Mutating a nanobody against a Giovannonibacteria protein

The starting design was a 114-residue nanobody (VHH), modelled against an ATPase/histidine kinase/DNA gyrase B/HSP90 domain protein from Candidatus Giovannonibacteria, possibly a single domain of it. Every structure and outcome here was computed, and no affinity was measured.

Target: MKKILIIDDDRDFSRLLIGLLSKKYKIFAAYDGEEGLLKTNEIKPDLIILDLKMPKMNGIEFLKKIQTGNQTGELPIPILIVSNLDDTEKISEGIALGVRGYIIKSEENFLTIEQDIDRILL

Starting nanobody: QVQLVESGGGLVQAEGSLRLSCLVSGDISPFYLLGWYRQAPGKQREFVARIFTEEFASYADSVRGRFTISKDNSKKTLYLQMGSLQPEDTAVYYCRLIYGGLYWGQGTQVTVSS

Structure prediction before any mutation:
């Protein structure tokens, strides 16, 4: 069963995603970027769902830390960003760091989010 | 400066097809996010489709299976192929770009008659 790590400080959003996805995937959660780094190494997930606004270490800082020394723009694990539209500068920065996909919370419902995840993993 | 120009709208009968285009002009890098949005009379603007790469596109549930979003990076052009059109698809369709900021086109009218 494919493993997903959700890194998002919005606990309500994380709970809803877990409820949606747990039938298909093994789901893990982290609630800030530092916890996310530790769990990425421990779990070695097949996909990371990453929020950009988080305490301690934001999503852009997280992306920079997991990027390998080879700066071809490739990340070691597929990353799907999930953020609000009010972060357009961080959205552009995440794209430049080579994420696999992008979800804007206010524009998509959970069915369309599940479809995007399935496209990456299945 | 960045500009978005939509084209391809028009009047079509139900079950018909249309292809919308959005030309992105200006000096921008390839790190951008493009999408289509629509606004029916008396309603709020809603998400239709968004494309990140040719292999990653997202669709509103109401258009999934009927609409296909694509882009041509060399021409800086976004497309929306709309099939099996229904009267509820009638709206002004807008192109949106995220590139350091948020940019909208002027919109193109799509009208689907019964």
């Amino acid at each position: 069963m494919k493993k997903i790590l959700i890194i998002d400080d919005d606990r309500d959003f994380s709970r809803l995603l877990i409820g949606l996805l747990s039938k298909k995937y093994k789901i893990f959660a982290a609630y800030d970027g530092e916890e996310g780094l530790l769990k990425t190494n421990e779990i070695k997930p097949d996909l990371i769902i990453l929020d950009l606004k988080m305490p301690k270490m934001n999503g852009i800082e997280f992306l920079k830390k997991i990027q390998t020394g080879n700066q071809t723009g490739e990340l070691p694990i597929p990353i799907l960003i999930v953020s609000n539209l009010d972060d357009t500068e961080k959205i552009s920065e995440g794209i430049a760091l080579g994420v696999r996909g992008y979800i804007i919370k206010s524009e998509e419902n959970f069915l369309t989010i599940e479809q995007d995840i399935d496209r990456i993993l299945l | 400066q960045v500009q978005l120009v939509e084209s391809g709208g028009g009047l079509v009968q139900a079950e018909g097809s249309l292809r919308l285009s959005c030309l992105v002009s200006g000096d921008i890098s390839p790190f951008y996010l493009l999408g289509w949005y629509r606004q029916a009379p008396g309603k709020q603007r809603e998400f239709v489709a968004r494309i990140f790469t040719e292999e990653f596109a997202s669709y509103a549930d109401s258009v999934r299976g009927r609409f296909t979003i694509s882009k041509d990076n060399s021409k800086k052009t976004l497309y929306l192929q709309m099939g099996s059109l229904q009267p509820e698809d009638t709206a002004v369709y807008y192109c949106r770009l995220i590139y350091g900021g948020l940019y909208w086109g002027q919109g193109t009218q799509v009208t689907v008659s019964s």

Numbering is sequential along each chain, with no antibody scheme, and residues belong to the nanobody unless marked as the target's. CDR1 lay against target I95, A96 and Y102, CDR2 covered the strand around target G101, and CDR3 met the helix bearing target T88, I91 and S92. Y37, F47, R50 and R96 gathered around target E107. Each mutant was made from the reference, the best design up to that point.

1. The first mutant combined F56W, I98F and Y99H. F56 had packed against target L80, G101, D116 and I120, I98 against target T88 and I91, and Y99 had grazed target S92. The model judged it far less likely to bind and found no reliable pose. Enlarging two packed side chains may have crowded the interface.

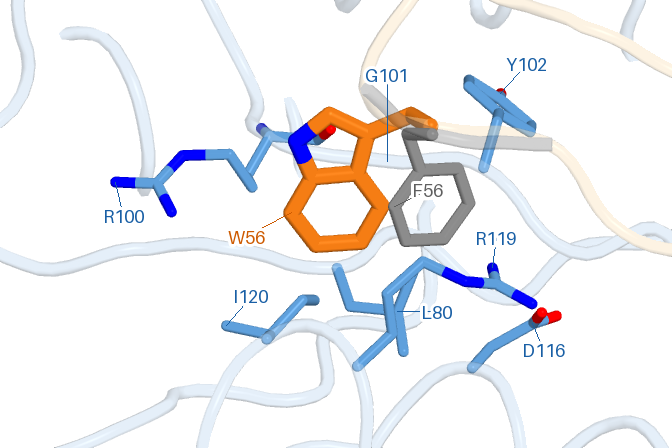
F56W overlaid on the reference pose near target L80, G101, D116 and I120, with the old side chain gray, the new orange and target residues blue. Dashes in these pictures mark polar contacts in a single prediction; the text follows the consensus of the predictions, so the two can differ.

2. L33W, R96K and I98E altered residues that respectively touched target Y102, formed a salt bridge with target E107, and packed on target T88 and I91. Predicted binding became far less likely, with no settled pose. Tryptophan's bulk or a carboxylate beside hydrophobic target I91 could have been responsible.

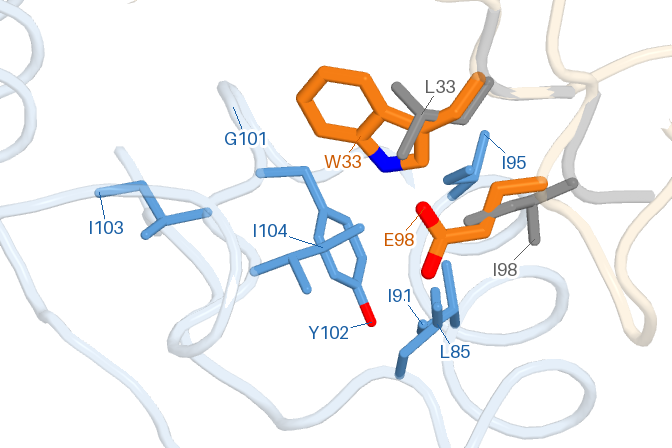
I98E and L33W overlaid on the reference pose near target I91, I95 and Y102.

3. G100Y added a side chain in CDR3, where glycine had hydrogen-bonded to target S92 through its backbone. This mutant was more likely to bind, by the model, and became the reference. Y100 kept the bond and packed on target E89 and S92, while R64 gained a hydrogen bond to target T112. The ring probably covered helix surface that glycine had left bare.

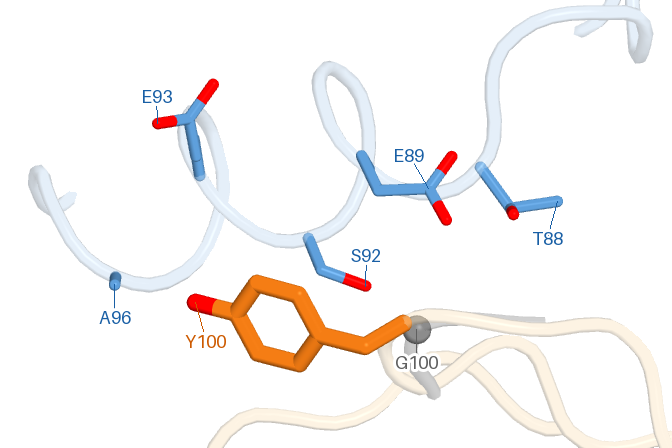
G100Y beside target T88, E89, S92 and E93.

4. R50M, S58L and R96N came together. R50 had formed salt bridges with target E107 and E108, S58 hydrogen bonds with target E108 and D116, and R96 a salt bridge with target E107. The model rated binding far less likely and could not place the nanobody reliably. Removing two positive charges from an acidic patch was a plausible cause.

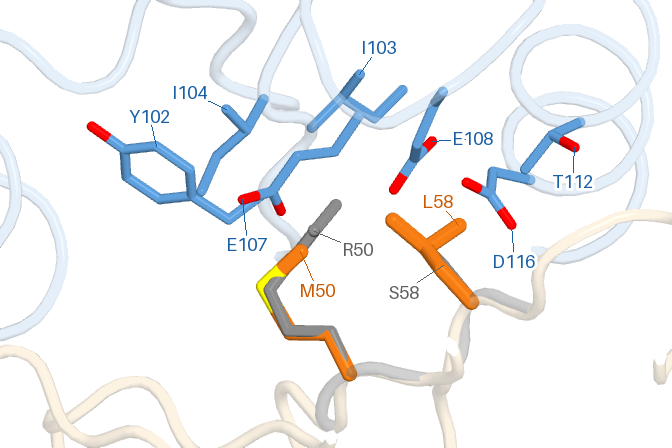
R50M and S58L overlaid on the reference pose near target E107, E108 and D116.

5. Y99K, Y100F and L102D changed CDR3, where Y99 brushed target S92, Y100 packed on target E89 and S92, and L102 rested on target L85. The mutant was far less likely to bind in the model, and its pose was uncertain. Aspartate would suit a leucine neighbor poorly, though its effect was not isolated.

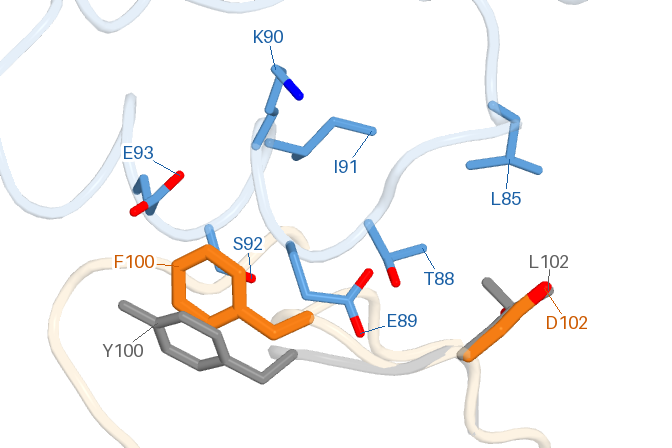
Y100F and L102D overlaid on the reference pose near target L85, E89 and S92.

6. Y100A alone removed the ring lying on target E89 and S92. The predicted likelihood of binding fell. A100 kept the backbone bond to target S92 but lost the packing, and I98 and L102 lost touch with target L85. The ring therefore seemed to help seat the surrounding loop.

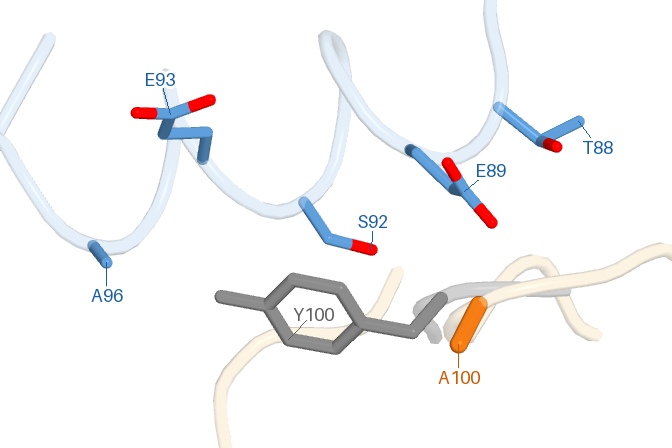
Y100A beside target E89 and S92.

7. Y32N, F56L and S58G were introduced together. Y32 had grazed target I95, F56 had packed on target L80, G101, D116 and I120, and S58 had hydrogen-bonded to target E108 and D116. The model found this mutant more likely to bind, making it the reference. N32 still grazed target I95, L56 packed on target R100, D116, R119 and I120, and G58 brushed target T112. R50 gained packing on target E108 and a salt bridge to target D116, perhaps because the smaller CDR2 residues made room.

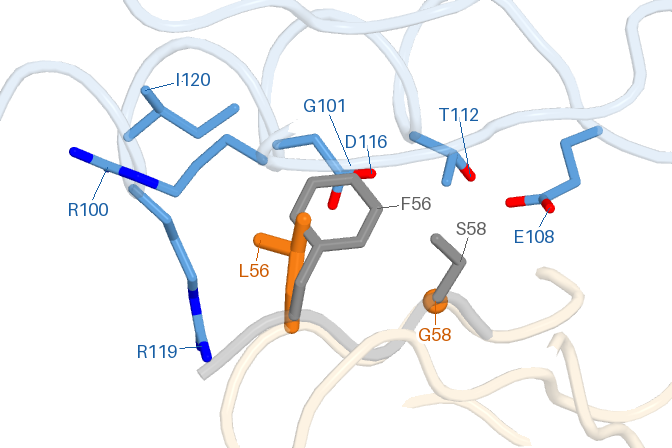
F56L and S58G among target R100, E108, D116, R119 and I120.

8. R50Y, Y100H and G101R replaced the arginine bridging target E108 and D116, the ring on target E89 and S92, and a glycine whose backbone bonded to target T88. By the model, binding was far less likely, and no dependable pose emerged. Tyrosine could not supply R50's charge, which may have contributed.

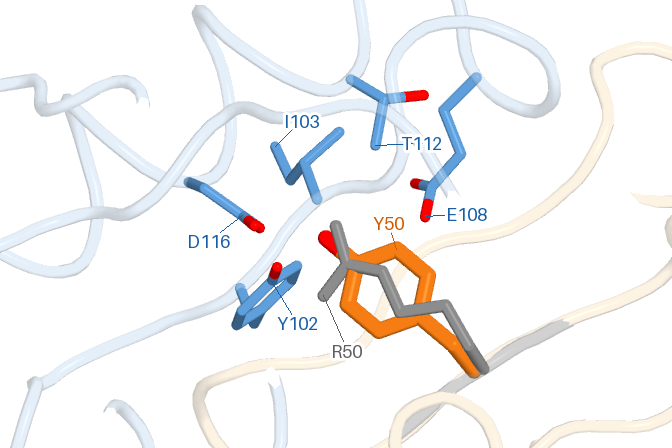
R50Y overlaid on the reference pose near target E108 and D116.

9. G58M, Y100L and G101N affected a light contact with target T112, packing on target E89 and S92, and the backbone bond to target T88. This mutant was predicted to be far less likely to bind and lacked a clear pose. Methionine may have crowded CDR2 just as CDR3 lost its tyrosine.

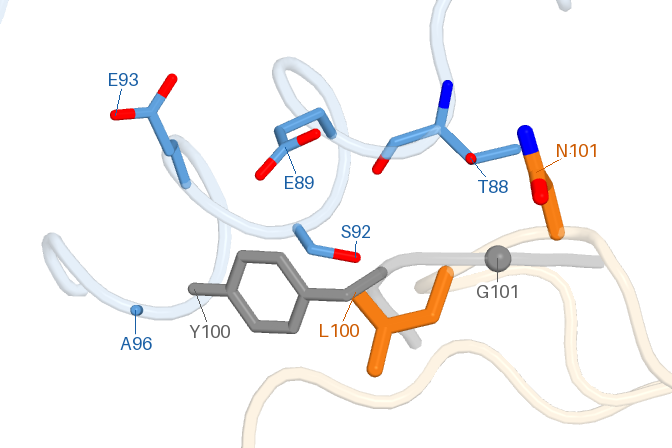
Y100L and G101N overlaid on the reference pose near target T88, E89 and S92.

10. N32Y, F52H and I98T changed residues that grazed target I95, packed on target G101 and Y102, and packed on target L85, T88 and I91, respectively. The modelled chance of binding dropped sharply, and the pose shifted. Y32 made no lasting contact. H52 kept the packing and hydrogen-bonded to the backbone of target Y102, while T98 also bonded to that residue. These polar contacts apparently did not make up for lost hydrophobic ones.

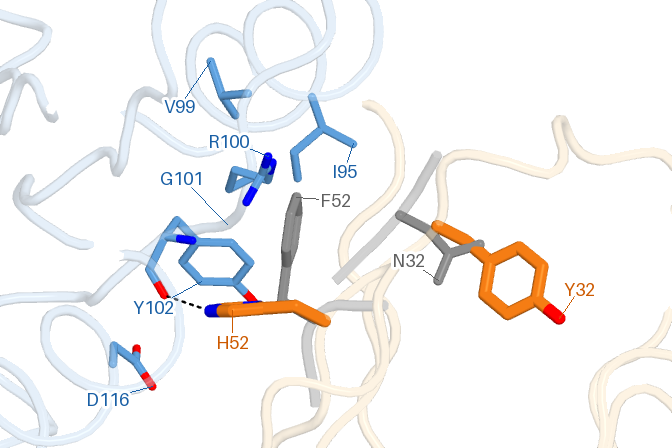
F52H and N32Y near target I95, G101 and Y102.

11. R50H, F52H and L56H put histidines along CDR2. The original residues had bridged target E108 and D116, covered target G101 and Y102, and packed on target R100, D116, R119 and I120. The model considered binding far less likely and gave no trustworthy pose. Polar and mostly uncharged, histidine probably replaced neither arginine nor the hydrophobic residues well.

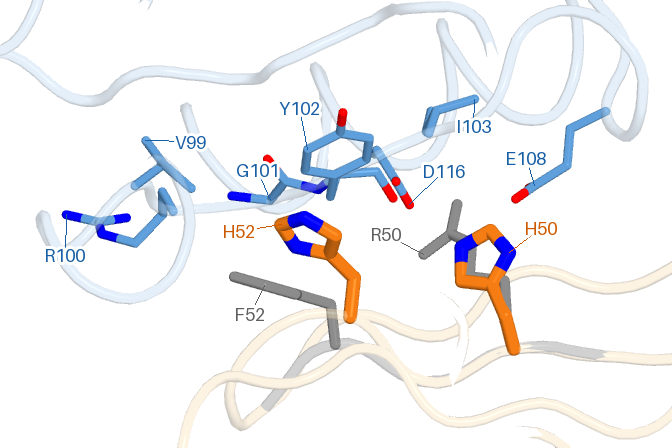
R50H and F52H overlaid on the reference pose near target G101, Y102, E108 and D116.

12. G58A, Y99D and Y100G altered light contacts with target T112 and S92 and the packing on target E89 and S92. The mutant was less likely to bind, by the model. A58 packed on target T112, D99 grazed target S92, and L102 reached target T88. G100 kept only its backbone bond, I98 lost target L85, and G101 lost its bond to target T88. The resemblance to Y100A suggested that the missing ring mattered.

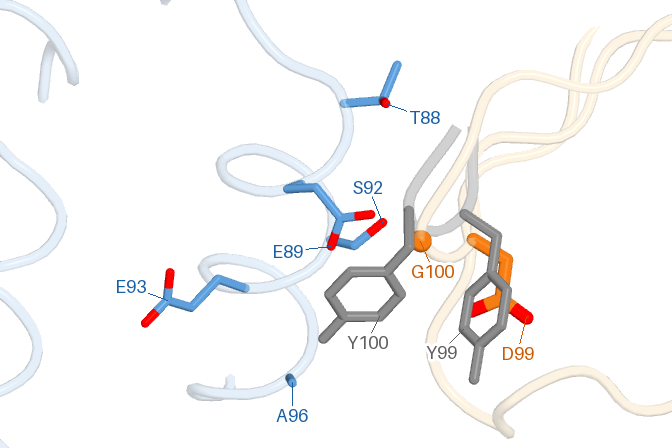
Y100G and Y99D beside target T88, E89 and S92.

13. N32I, I98V and G101D replaced residues that brushed target I95, packed on target L85, T88 and I91, and bonded to target T88. Binding became less likely in the model. I32 had no stable contact, V98 kept target T88 and I91, and D101 only grazed target T88, which now bonded to the Y100 backbone. Added negative charge near an acidic helix may have been unfavorable.

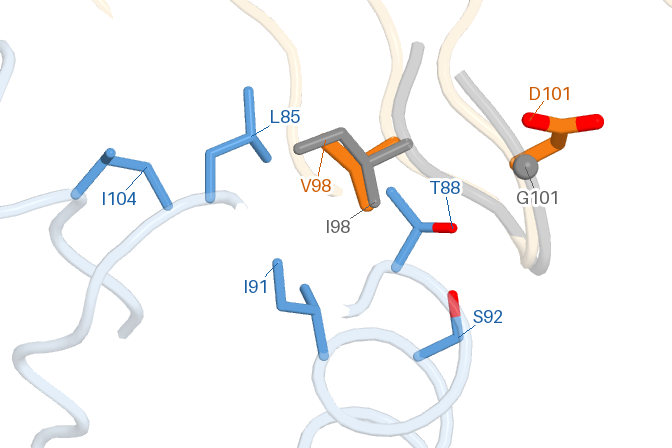
I98V and G101D near target L85, T88 and I91.

14. F52I alone exchanged the ring on target G101 and Y102 for a branched side chain. The model ranked it far less likely to bind. The pose moved, leaving I52 in only faint contact with target R100, G101 and Y102. F47 and R50 stopped packing on target E108, and R64 lost a hydrogen bond to target Q115. Hydrophobicity alone seemed insufficient, probably because a flat ring fitted better over the target's glycine.

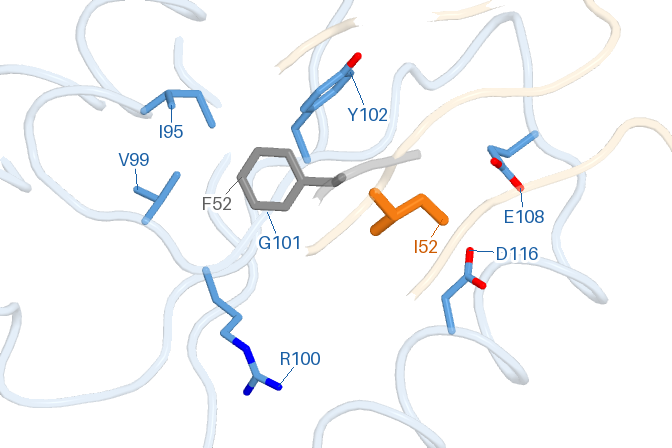
F52I near target R100, G101 and Y102.

15. L33P changed the CDR1 leucine that packed on target I95 and Y102. Binding was far less likely, according to the model, and the pose was unresolved. Proline may have both removed that packing and distorted the backbone.

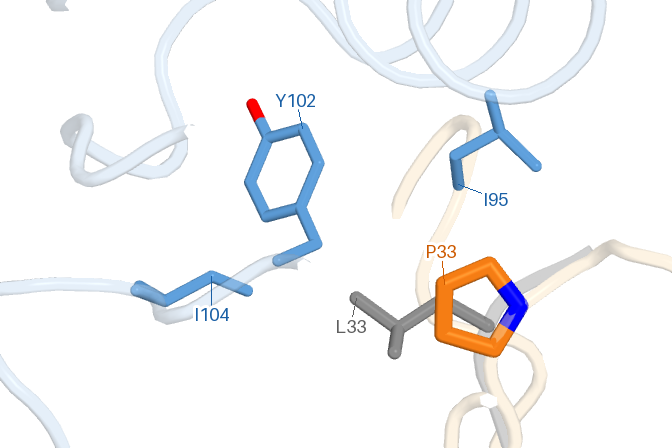
L33P overlaid on the reference pose near target I95 and Y102.

16. F31M, L56W and Y100L were combined. F31 by now had no persistent contact, L56 packed on target R100, D116, R119 and I120, and Y100 on target E89 and S92. The predicted chance of binding fell steeply, with no convincing pose. Tryptophan may have been too large, although the loss of Y100 confounded that reading.

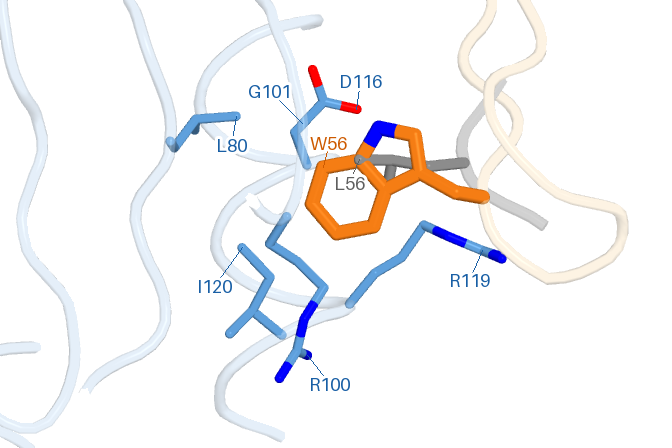
L56W near target R100, D116, R119 and I120.

17. L33N, L56T and Y99N altered packing on target I95 and Y102, packing around target R119 and I120, and a glancing contact with target S92. The model made this mutant far less likely to bind and left its placement uncertain. Turning two leucines polar probably gave up useful hydrophobic contact.

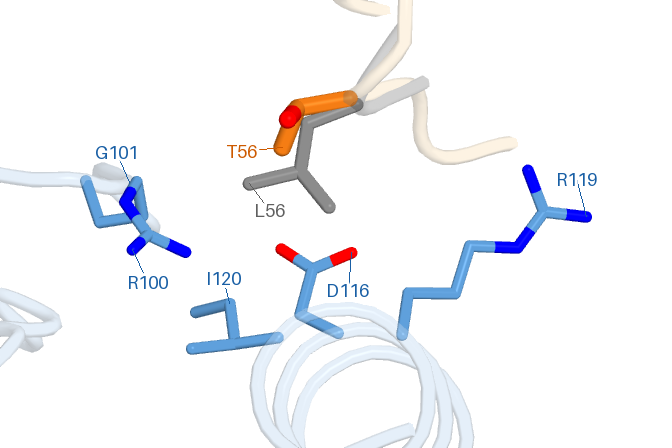
L56T overlaid on the reference pose near target D116, R119 and I120.

18. N32F, Y100G and G101K replaced residues that grazed target I95, packed on target E89 and S92, and bonded to target T88. By the model, the mutant was less likely to bind. F32 packed on target I95, the G100 backbone bonded to target T88 and S92, K101 brushed target T88, and I98 lost target L85. The new CDR1 packing apparently did not offset the missing tyrosine.

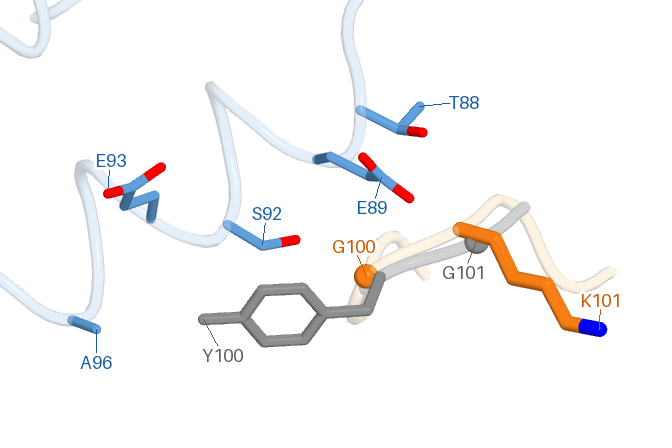
Y100G and G101K beside target T88, E89 and S92.

19. P30D, I98V and G101K were made together. P30 had no lasting contact, I98 packed on target L85, T88 and I91, and G101 bonded to target T88. The model judged this mutant more likely to bind, and it became the reference. D30 grazed target I95, and V98 kept target T88 and I91. K101 brushed target T88, which gained a Y100 backbone bond and L102 packing, while R64 lost its bond to target Q115. These contacts resembled those of mutant 13 and did not explain the gain, though lysine may have suited the acidic helix when Y100 was present.

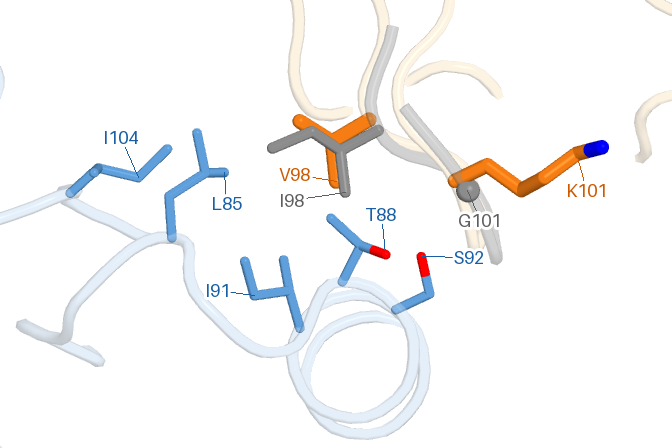
I98V and G101K near target L85, T88 and I91.

Mutant 19 was the best design overall, carrying P30D, Y32N, F56L, S58G, I98V, G100Y and G101K. It had a confidently predicted interface and was far more likely to bind than the starting design, by the model.

Final nanobody: QVQLVESGGGLVQAEGSLRLSCLVSGDISDFNLLGWYRQAPGKQREFVARIFTEELAGYADSVRGRFTISKDNSKKTLYLQMGSLQPEDTAVYYCRLVYYKLYWGQGTQVTVSS

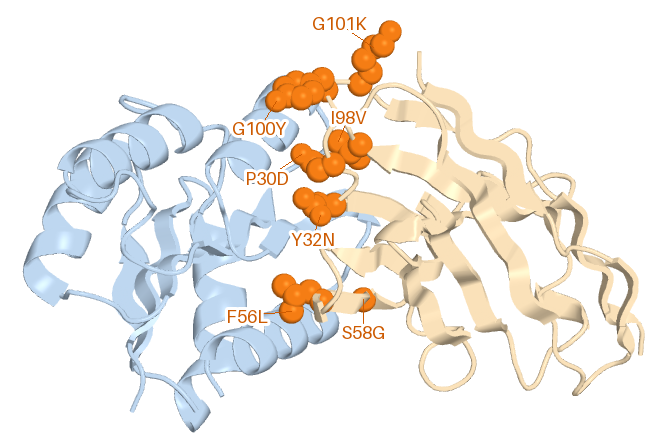
The final complex, with the target pale blue, the nanobody pale orange and side chains that differ from the start as orange spheres.

Against this target, the predictions favored phenylalanine at 52 over target G101 and Y102, leucine at 33 on target I95 and Y102, and tyrosine at 100 along the helix at target S92. Single mutations supported these three choices. Evidence from combined mutations favored arginines at 50 and 96, facing target E107, E108 and D116. It also favored moderately sized aliphatic residues, with leucine at 56 by target I120, valine or isoleucine at 98 by target I91, and leucine at 102 by target L85, along with glycine at 58. The changes to avoid, by the model, were losing the rings at 52 or 100, placing proline at 33 and, less certainly, removing the arginines' charge or putting bulky or polar residues at the aliphatic positions.